Student: The target is an antirepressor protein C-terminal domain-containing protein from Pseudomonadaceae.

Target sequence: MTHEYDLATTAKLLGTGLKRLTADLKARKILDQHCLPYNTSDVDAGRLRVKLKHHNGNPLINNGHGQTYGKTYVTQKGLRWLADLMGVEIEEAA

Starting binder: SMSIDEFINDLMYYIAADGLGDEALEFAEKLKEVMDKTGSMEILKDMSADKIIEFAKKHGVTITEDQADKILEIMIQIAPEVVPLNN

Here is the predicted structure of the unmutated complex.
Amino acid sequence: MTHEYDLATTAKLLGTGLKRLTADLKARKILDQHCLPYNTSDVDAGRLRVKLKHHNGNPLINNGHGQTYGKTYVTQKGLRWLADLMGVEIEEAA
Amino acid sequence: SMSIDEFINDLMYYIAADGLGDEALEFAEKLKEVMDKTGSMEILKDMSADKIIEFAKKHGVTITEDQADKILEIMIQIAPEVVPLNN
């Protein structure tokens, strides 16, 4: 089982805010404008992961149609990489 | 160029898919009401986790910091053009 952190949690672990983190990663071409990996390289390297989220339809949401979307997670390797990029010390999960 | 209806539909869908709870859905409903009344998405311009909590509380909804962080992540993902960047 690998440790994976959503962007909000990643920002906390790096001692920054979610808006600051995402803007920085977009500027670095690590994330695209929708906070998905900018290209496949960081996913292939095991630094980022995209998990598919699914919800069965709710009549009040999307006219009851279930949909799937991708959500970006940062792996333990990714967290160390980002910490090094940003020059911050982090407390890694065991 | 995203409409209010599109934004709120996506927001509520992602909240439900992430299992953020009924309070987060209620927050989205109140946000829609305000945006519909003003005809504007300007409220998103200064959005932050603290603002989400404050807005929710003003409208009778209690949102935890964890819920607010996750809601903000969703907003940034679906509407990058209108949710403020750093500084």

Tutor: Every structure and outcome here is a computed prediction, plausible but unconfirmed by experiment.

Student: What does A17G do in the binder's first helix?

Tutor: It ranks about level with the starting design, which remains our reference. The alanine's methyl group rests against target Y69. Glycine removes it, and the mutant has no reliably predicted pose, so contacts cannot explain the tie.

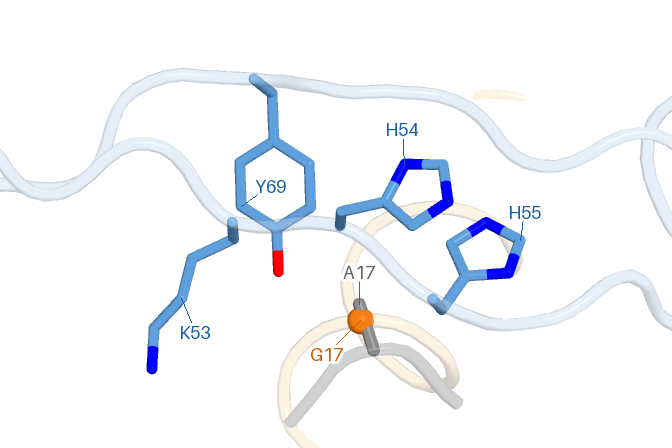
Binder mutation A17G, with the old side chain gray, the new residue orange, and target K53, H54, H55 and Y69 blue. In every panel, a dashed line is a polar contact in that particular model; the description keeps to bonds found in a majority of the models.

Student: And V82Y+P84Y, in the binder's tail loop?

Tutor: That is a predicted gain and becomes the reference. Proline only grazes target K19, whereas Y84 lies against target K19, T22, A23 and K26 and hydrogen-bonds to T22. Binder V83 gains a backbone bond to K19, while binder I76 leaves T22. Position 82 has no steady contact either way, so Y84 is the likelier contributor, though it is not isolated.

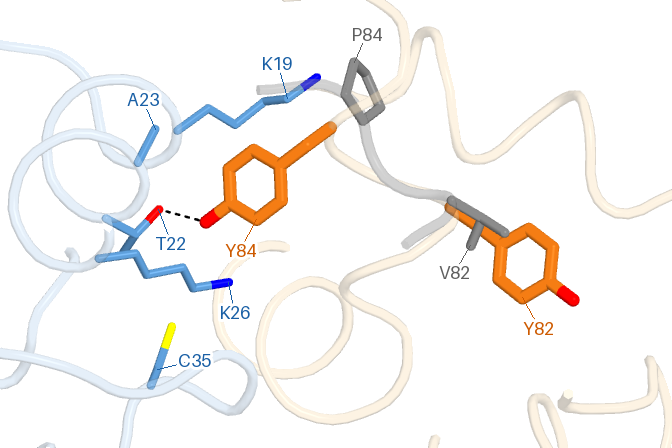
P84Y and V82Y with target K19, T22, A23 and K26.

Student: What about Y13L+Q77H, in helices 1 and 5?

Tutor: The ranking hardly moves, and the reference stays. Leucine gives up tyrosine's contact with target H55 and its bond to the Q67 backbone, touching I61, N62 and Q67 instead. Binder H77 trades glutamine's bond to the target G70 backbone for one to the H34 backbone, and meets target L36 and Y69. These exchanges may cancel out.

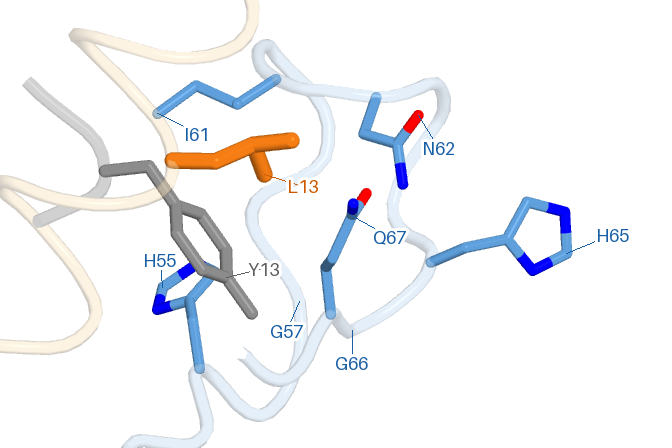
Y13L with target H55, I61, N62 and Q67.

Student: How does Y13F fare alone?

Tutor: It scores far above the reference and replaces it. The ring stays against target H55 but loses Q67. Binder D10 now hydrogen-bonds to target Y69 in place of binder D18, and binder Y84 leaves target A23. The contacts do not readily explain so large a gain; perhaps the hydroxyl costs more to strip of water than its bond repays.

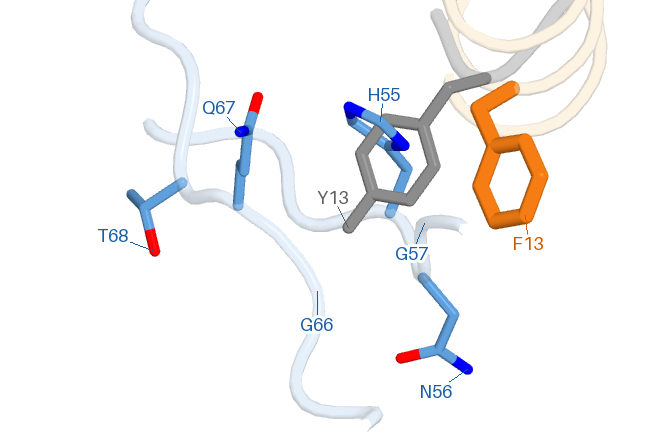
Y13F beside target H55, Q67 and T68.

Student: What happens with D10V+D46E, in helices 1 and 3?

Tutor: It is predicted to bind far worse. Valine still touches target Y69 but cannot make aspartate's hydrogen bond, and position 46 loses its faint contact with target K19. Binder M12 and F13 gain packing against target I61, evidently without compensating. The lost bond is a plausible cause, but the mutations are not separated.

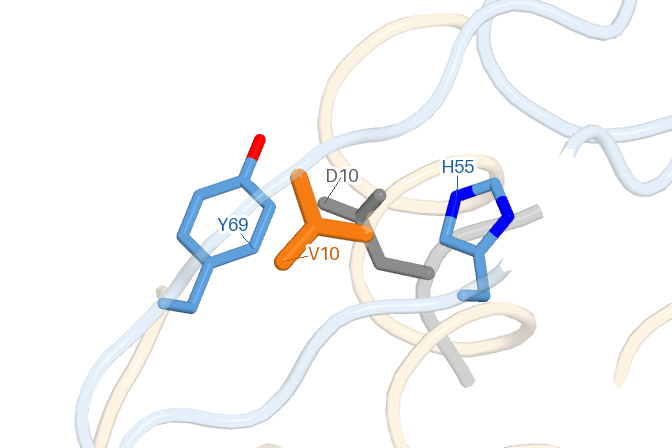
D10V with target H55 and Y69.

Student: And F13Y+D69E+V83F?

Tutor: This mutant ranks far lower. In the reference, F13 meets target H55, D69 in helix 5 forms a salt bridge with target K12, and the V83 backbone bonds to target K19. The mutations restore a hydroxyl, lengthen an acid and enlarge a tail residue. With no dependable pose, it is unclear which contacts suffer.

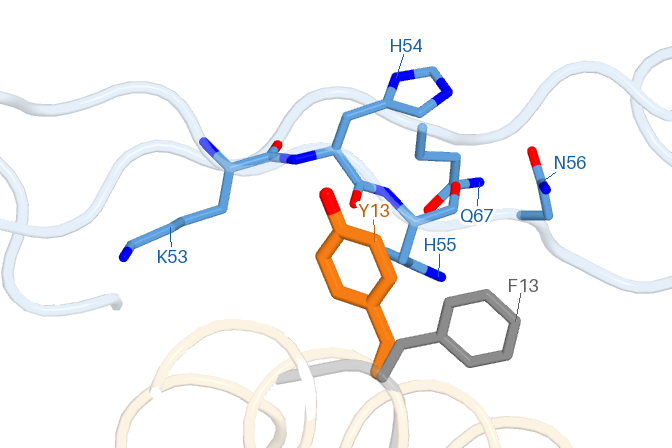
F13Y laid onto the earlier design's pose, near target K53, H55 and Q67.

Student: What does Y14F do in helix 1?

Tutor: It brings a large predicted loss. Tyrosine lies against target K53 and Y69, while phenylalanine keeps only Y69, and binder D10 loses its bond to that residue. This hydroxyl may help organize a polar patch. The same chemical change thus has opposite effects at neighboring positions.

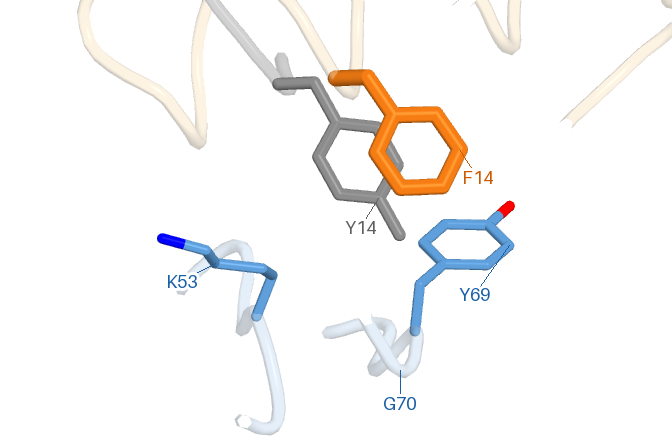
Y14F with target K53, Y69 and G70.

Student: How about F13V+D18E+Y84P?

Tutor: It underperforms badly in silico. V13 touches target H55, I61, N62 and Q67, and E18 retains aspartate's salt bridges to target K53 and K71 while bonding to Y69. However, binder D10 loses its own Y69 bond, and P84 drops the bond to target T22 and merely brushes K19. No one mutation can be blamed, but touching more residues clearly guarantees nothing.

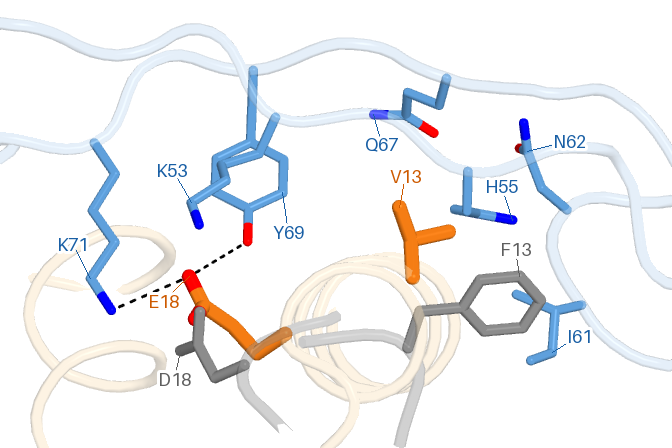
F13V and D18E with target K53, H55, I61, Y69 and K71.

Student: What comes of D18W+I76L+Q77S?

Tutor: It scores far below the reference, and its placement is uncertain. Tryptophan removes the charge that pairs with target K53 and K71. In helix 5, leucine reshapes the side chain resting on target L18 and K19, and serine may be too short to reach the target G70 backbone as glutamine does. Any of these could matter.

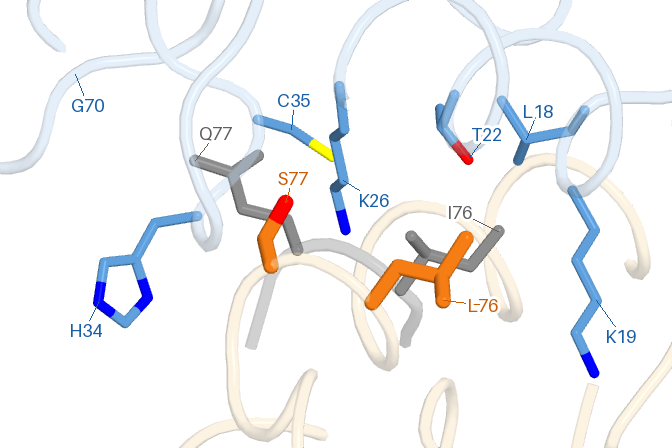
I76L and Q77S with target L18, K19, H34 and G70.

Student: And F13M+E73G?

Tutor: The predicted loss is large, with no trustworthy pose. Methionine replaces the ring against target H55 with a flexible chain. Binder E73, despite sitting near the like-charged target D6, hydrogen-bonds to the backbone of target L7 and A8. Glycine cannot supply those side-chain bonds and may also loosen helix 5.

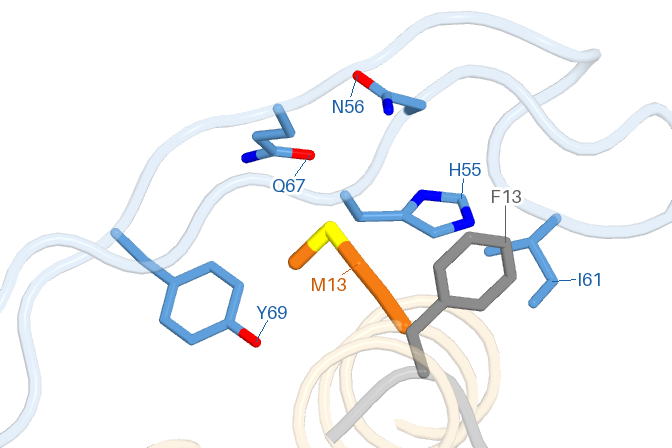
F13M with target H55, I61, Q67 and Y69.

Student: Where does K70Y+Q77H+Y84S rank?

Tutor: Far lower, and its geometry is unresolved. Tyrosine cannot keep the salt bridge from K70 to target D6, histidine alters the residue bonded to target G70, and serine lacks the ring that leans on target K19. Q77H appeared earlier in a neutral pair, which tentatively points toward the other mutations.

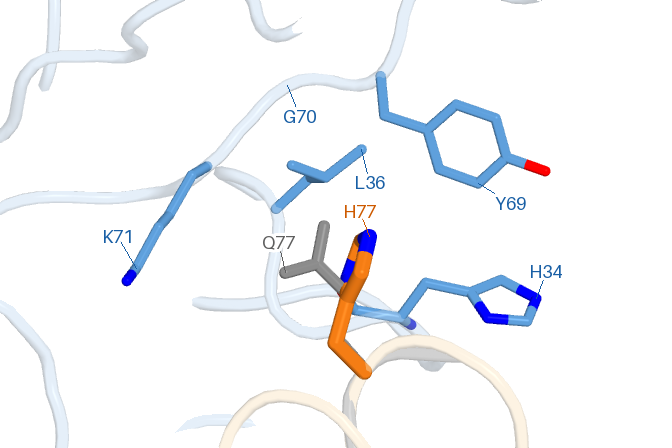
Q77H laid onto the earlier design's pose, with target H34, L36, Y69 and G70.

Student: What about L11F+L72F, in helices 1 and 5?

Tutor: It outperforms the reference in silico and takes its place. L72 touches target L18, while the larger F72 also reaches K19. Binder E65 gains a salt bridge to target K12, Y84 regains target A23, I76 shifts from target K19 to T22, and M47 loses its backbone bond to K19. Position 11 makes no steady target contact, but could act through the binder's fold.

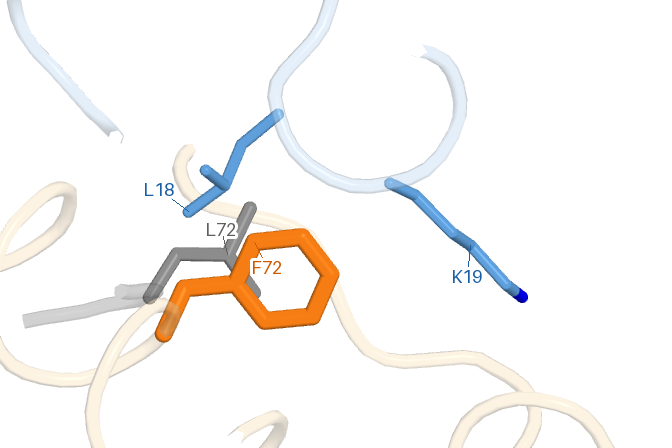
L72F with target L18 and K19.

Student: How does E6Q+Y84P fare?

Tutor: Predicted binding is much worse. Position 6, in helix 1, has no steady target contact before or after. Y84 lies along target K19, A23 and K26 and bonds to T22 and K26, whereas proline scarcely reaches K19. The binder's E65 salt bridge and V83 backbone bond also disappear. Lost tail contacts may be responsible, though the charge change could contribute.

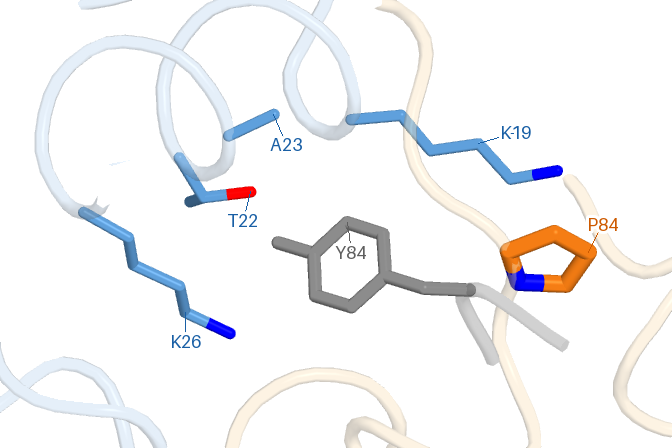
Y84P with target K19, T22, A23 and K26.

Student: And A17S+I76N?

Tutor: It ranks far below the reference, where A17 nestles against target K53, H54 and Y69, and I76 against target L18 and T22. Both mutations put polar groups where nonpolar ones pack, which is probably costly, although there is no reliable pose to confirm it.

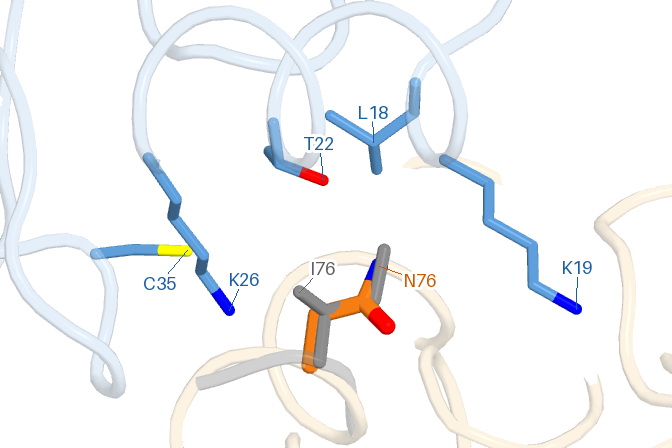
I76N laid onto the earlier design's pose, near target L18, K19 and T22.

Student: What if the pair is F13L+I76N?

Tutor: That is also a large predicted loss, again without a clear pose. Leucine replaces a ring that now contacts target H55, Q67, T68 and Y69. Sharing I76N with the previous mutant casts suspicion on an amide beside the hydrophobic target L18, but neither pair isolates it.

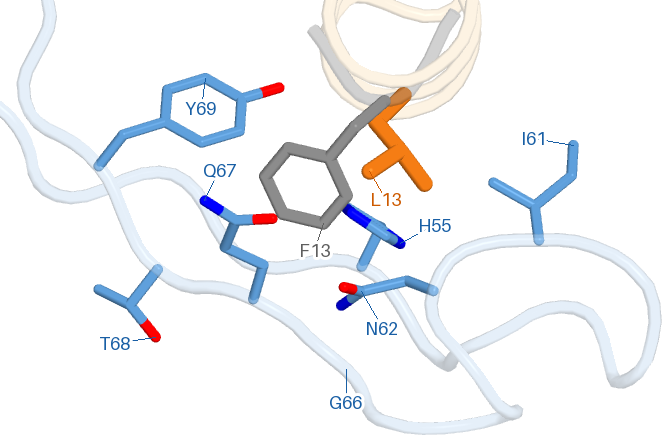
F13L with target H55, Q67, T68 and Y69.

Student: What does D22E+F72L+Y84P do?

Tutor: It is predicted to bind better and becomes the reference. L72 keeps target L18 but releases K19. P84 gives up tyrosine's broad contacts, yet its backbone bonds to K19, as does that of binder M47. Binder L85 gains K19 too, and P80 meets target Q33, while the E65 salt bridge and some helix 5 packing go. E22, in helix 2, has no steady target contact. The credit cannot be divided, but the value of Y84 seems to depend on its surroundings.

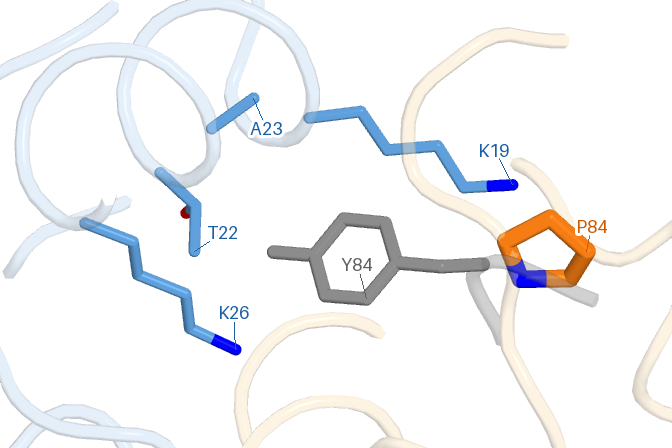
Y84P beside target K19, T22, A23 and K26.

Student: And F13Y alone on this reference?

Tutor: It scores far lower. Phenylalanine contacts target H55, I61, N62, Q67 and Y69, while tyrosine retains only H55 and Q67. In the tail, P84 loses its bond to target K19, and L85 leaves target T22 and K26. Together with Y13F, this suggests that the site accommodates a hydroxyl poorly.

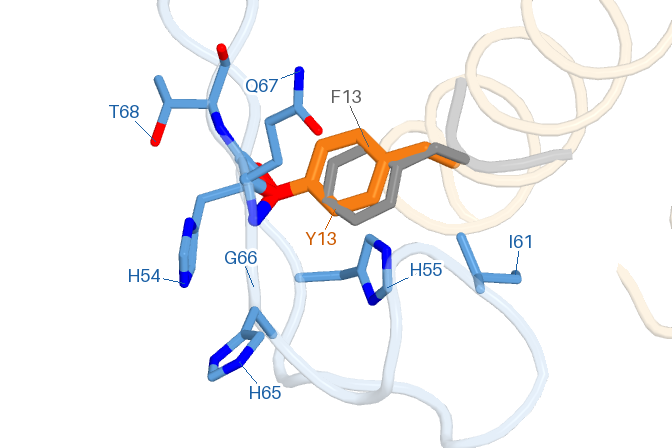
F13Y with target H55, I61, Q67 and T68.

Student: Which design is best overall?

Tutor: The reference produced by D22E+F72L+Y84P, which ranks far above the start and has a confidently predicted interface. Positions 72 and 84 have reverted, so its net changes are L11F+Y13F+D22E+V82Y.

Final binder: SMSIDEFINDFMFYIAADGLGEEALEFAEKLKEVMDKTGSMEILKDMSADKIIEFAKKHGVTITEDQADKILEIMIQIAPEYVPLNN

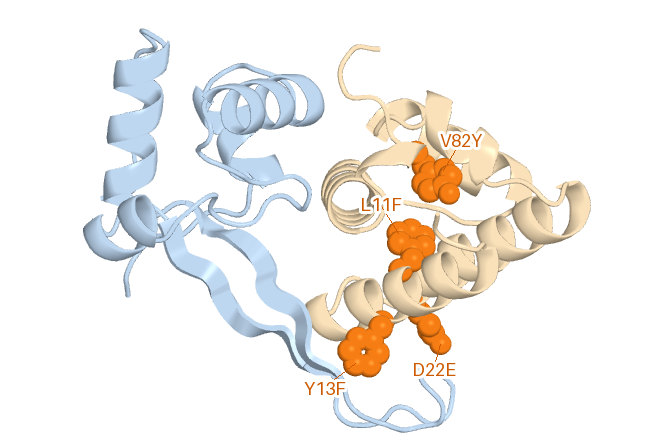
The final complex, with the target pale blue, the binder pale orange and side chains that differ from the start as orange spheres.

Student: So what does this target want from a binder?

Tutor: The predictions most clearly favor phenylalanine at binder position 13, against target H55 and I61, and tyrosine at 14, against target Y69. Single mutations support both. Less directly, they favor D10, a small residue at 17, and an acid at 18 facing target K53 and K71.

In helix 5, where the evidence comes from combined mutations, the favored design pairs D69 with target K12 and K70 with target D6. Binder E73 and Q77 hydrogen-bond to the target backbone, while hydrophobic L72 and I76 cover target L18. The tail engages the target helix from K19 to K26, through either Y84 or the P84 backbone together with L85.

The predictions argue against adding a hydroxyl at 13 or removing it at 14 and, more tentatively, against making 76 polar, shortening 73 or 77, or removing the charges at 18 and 70.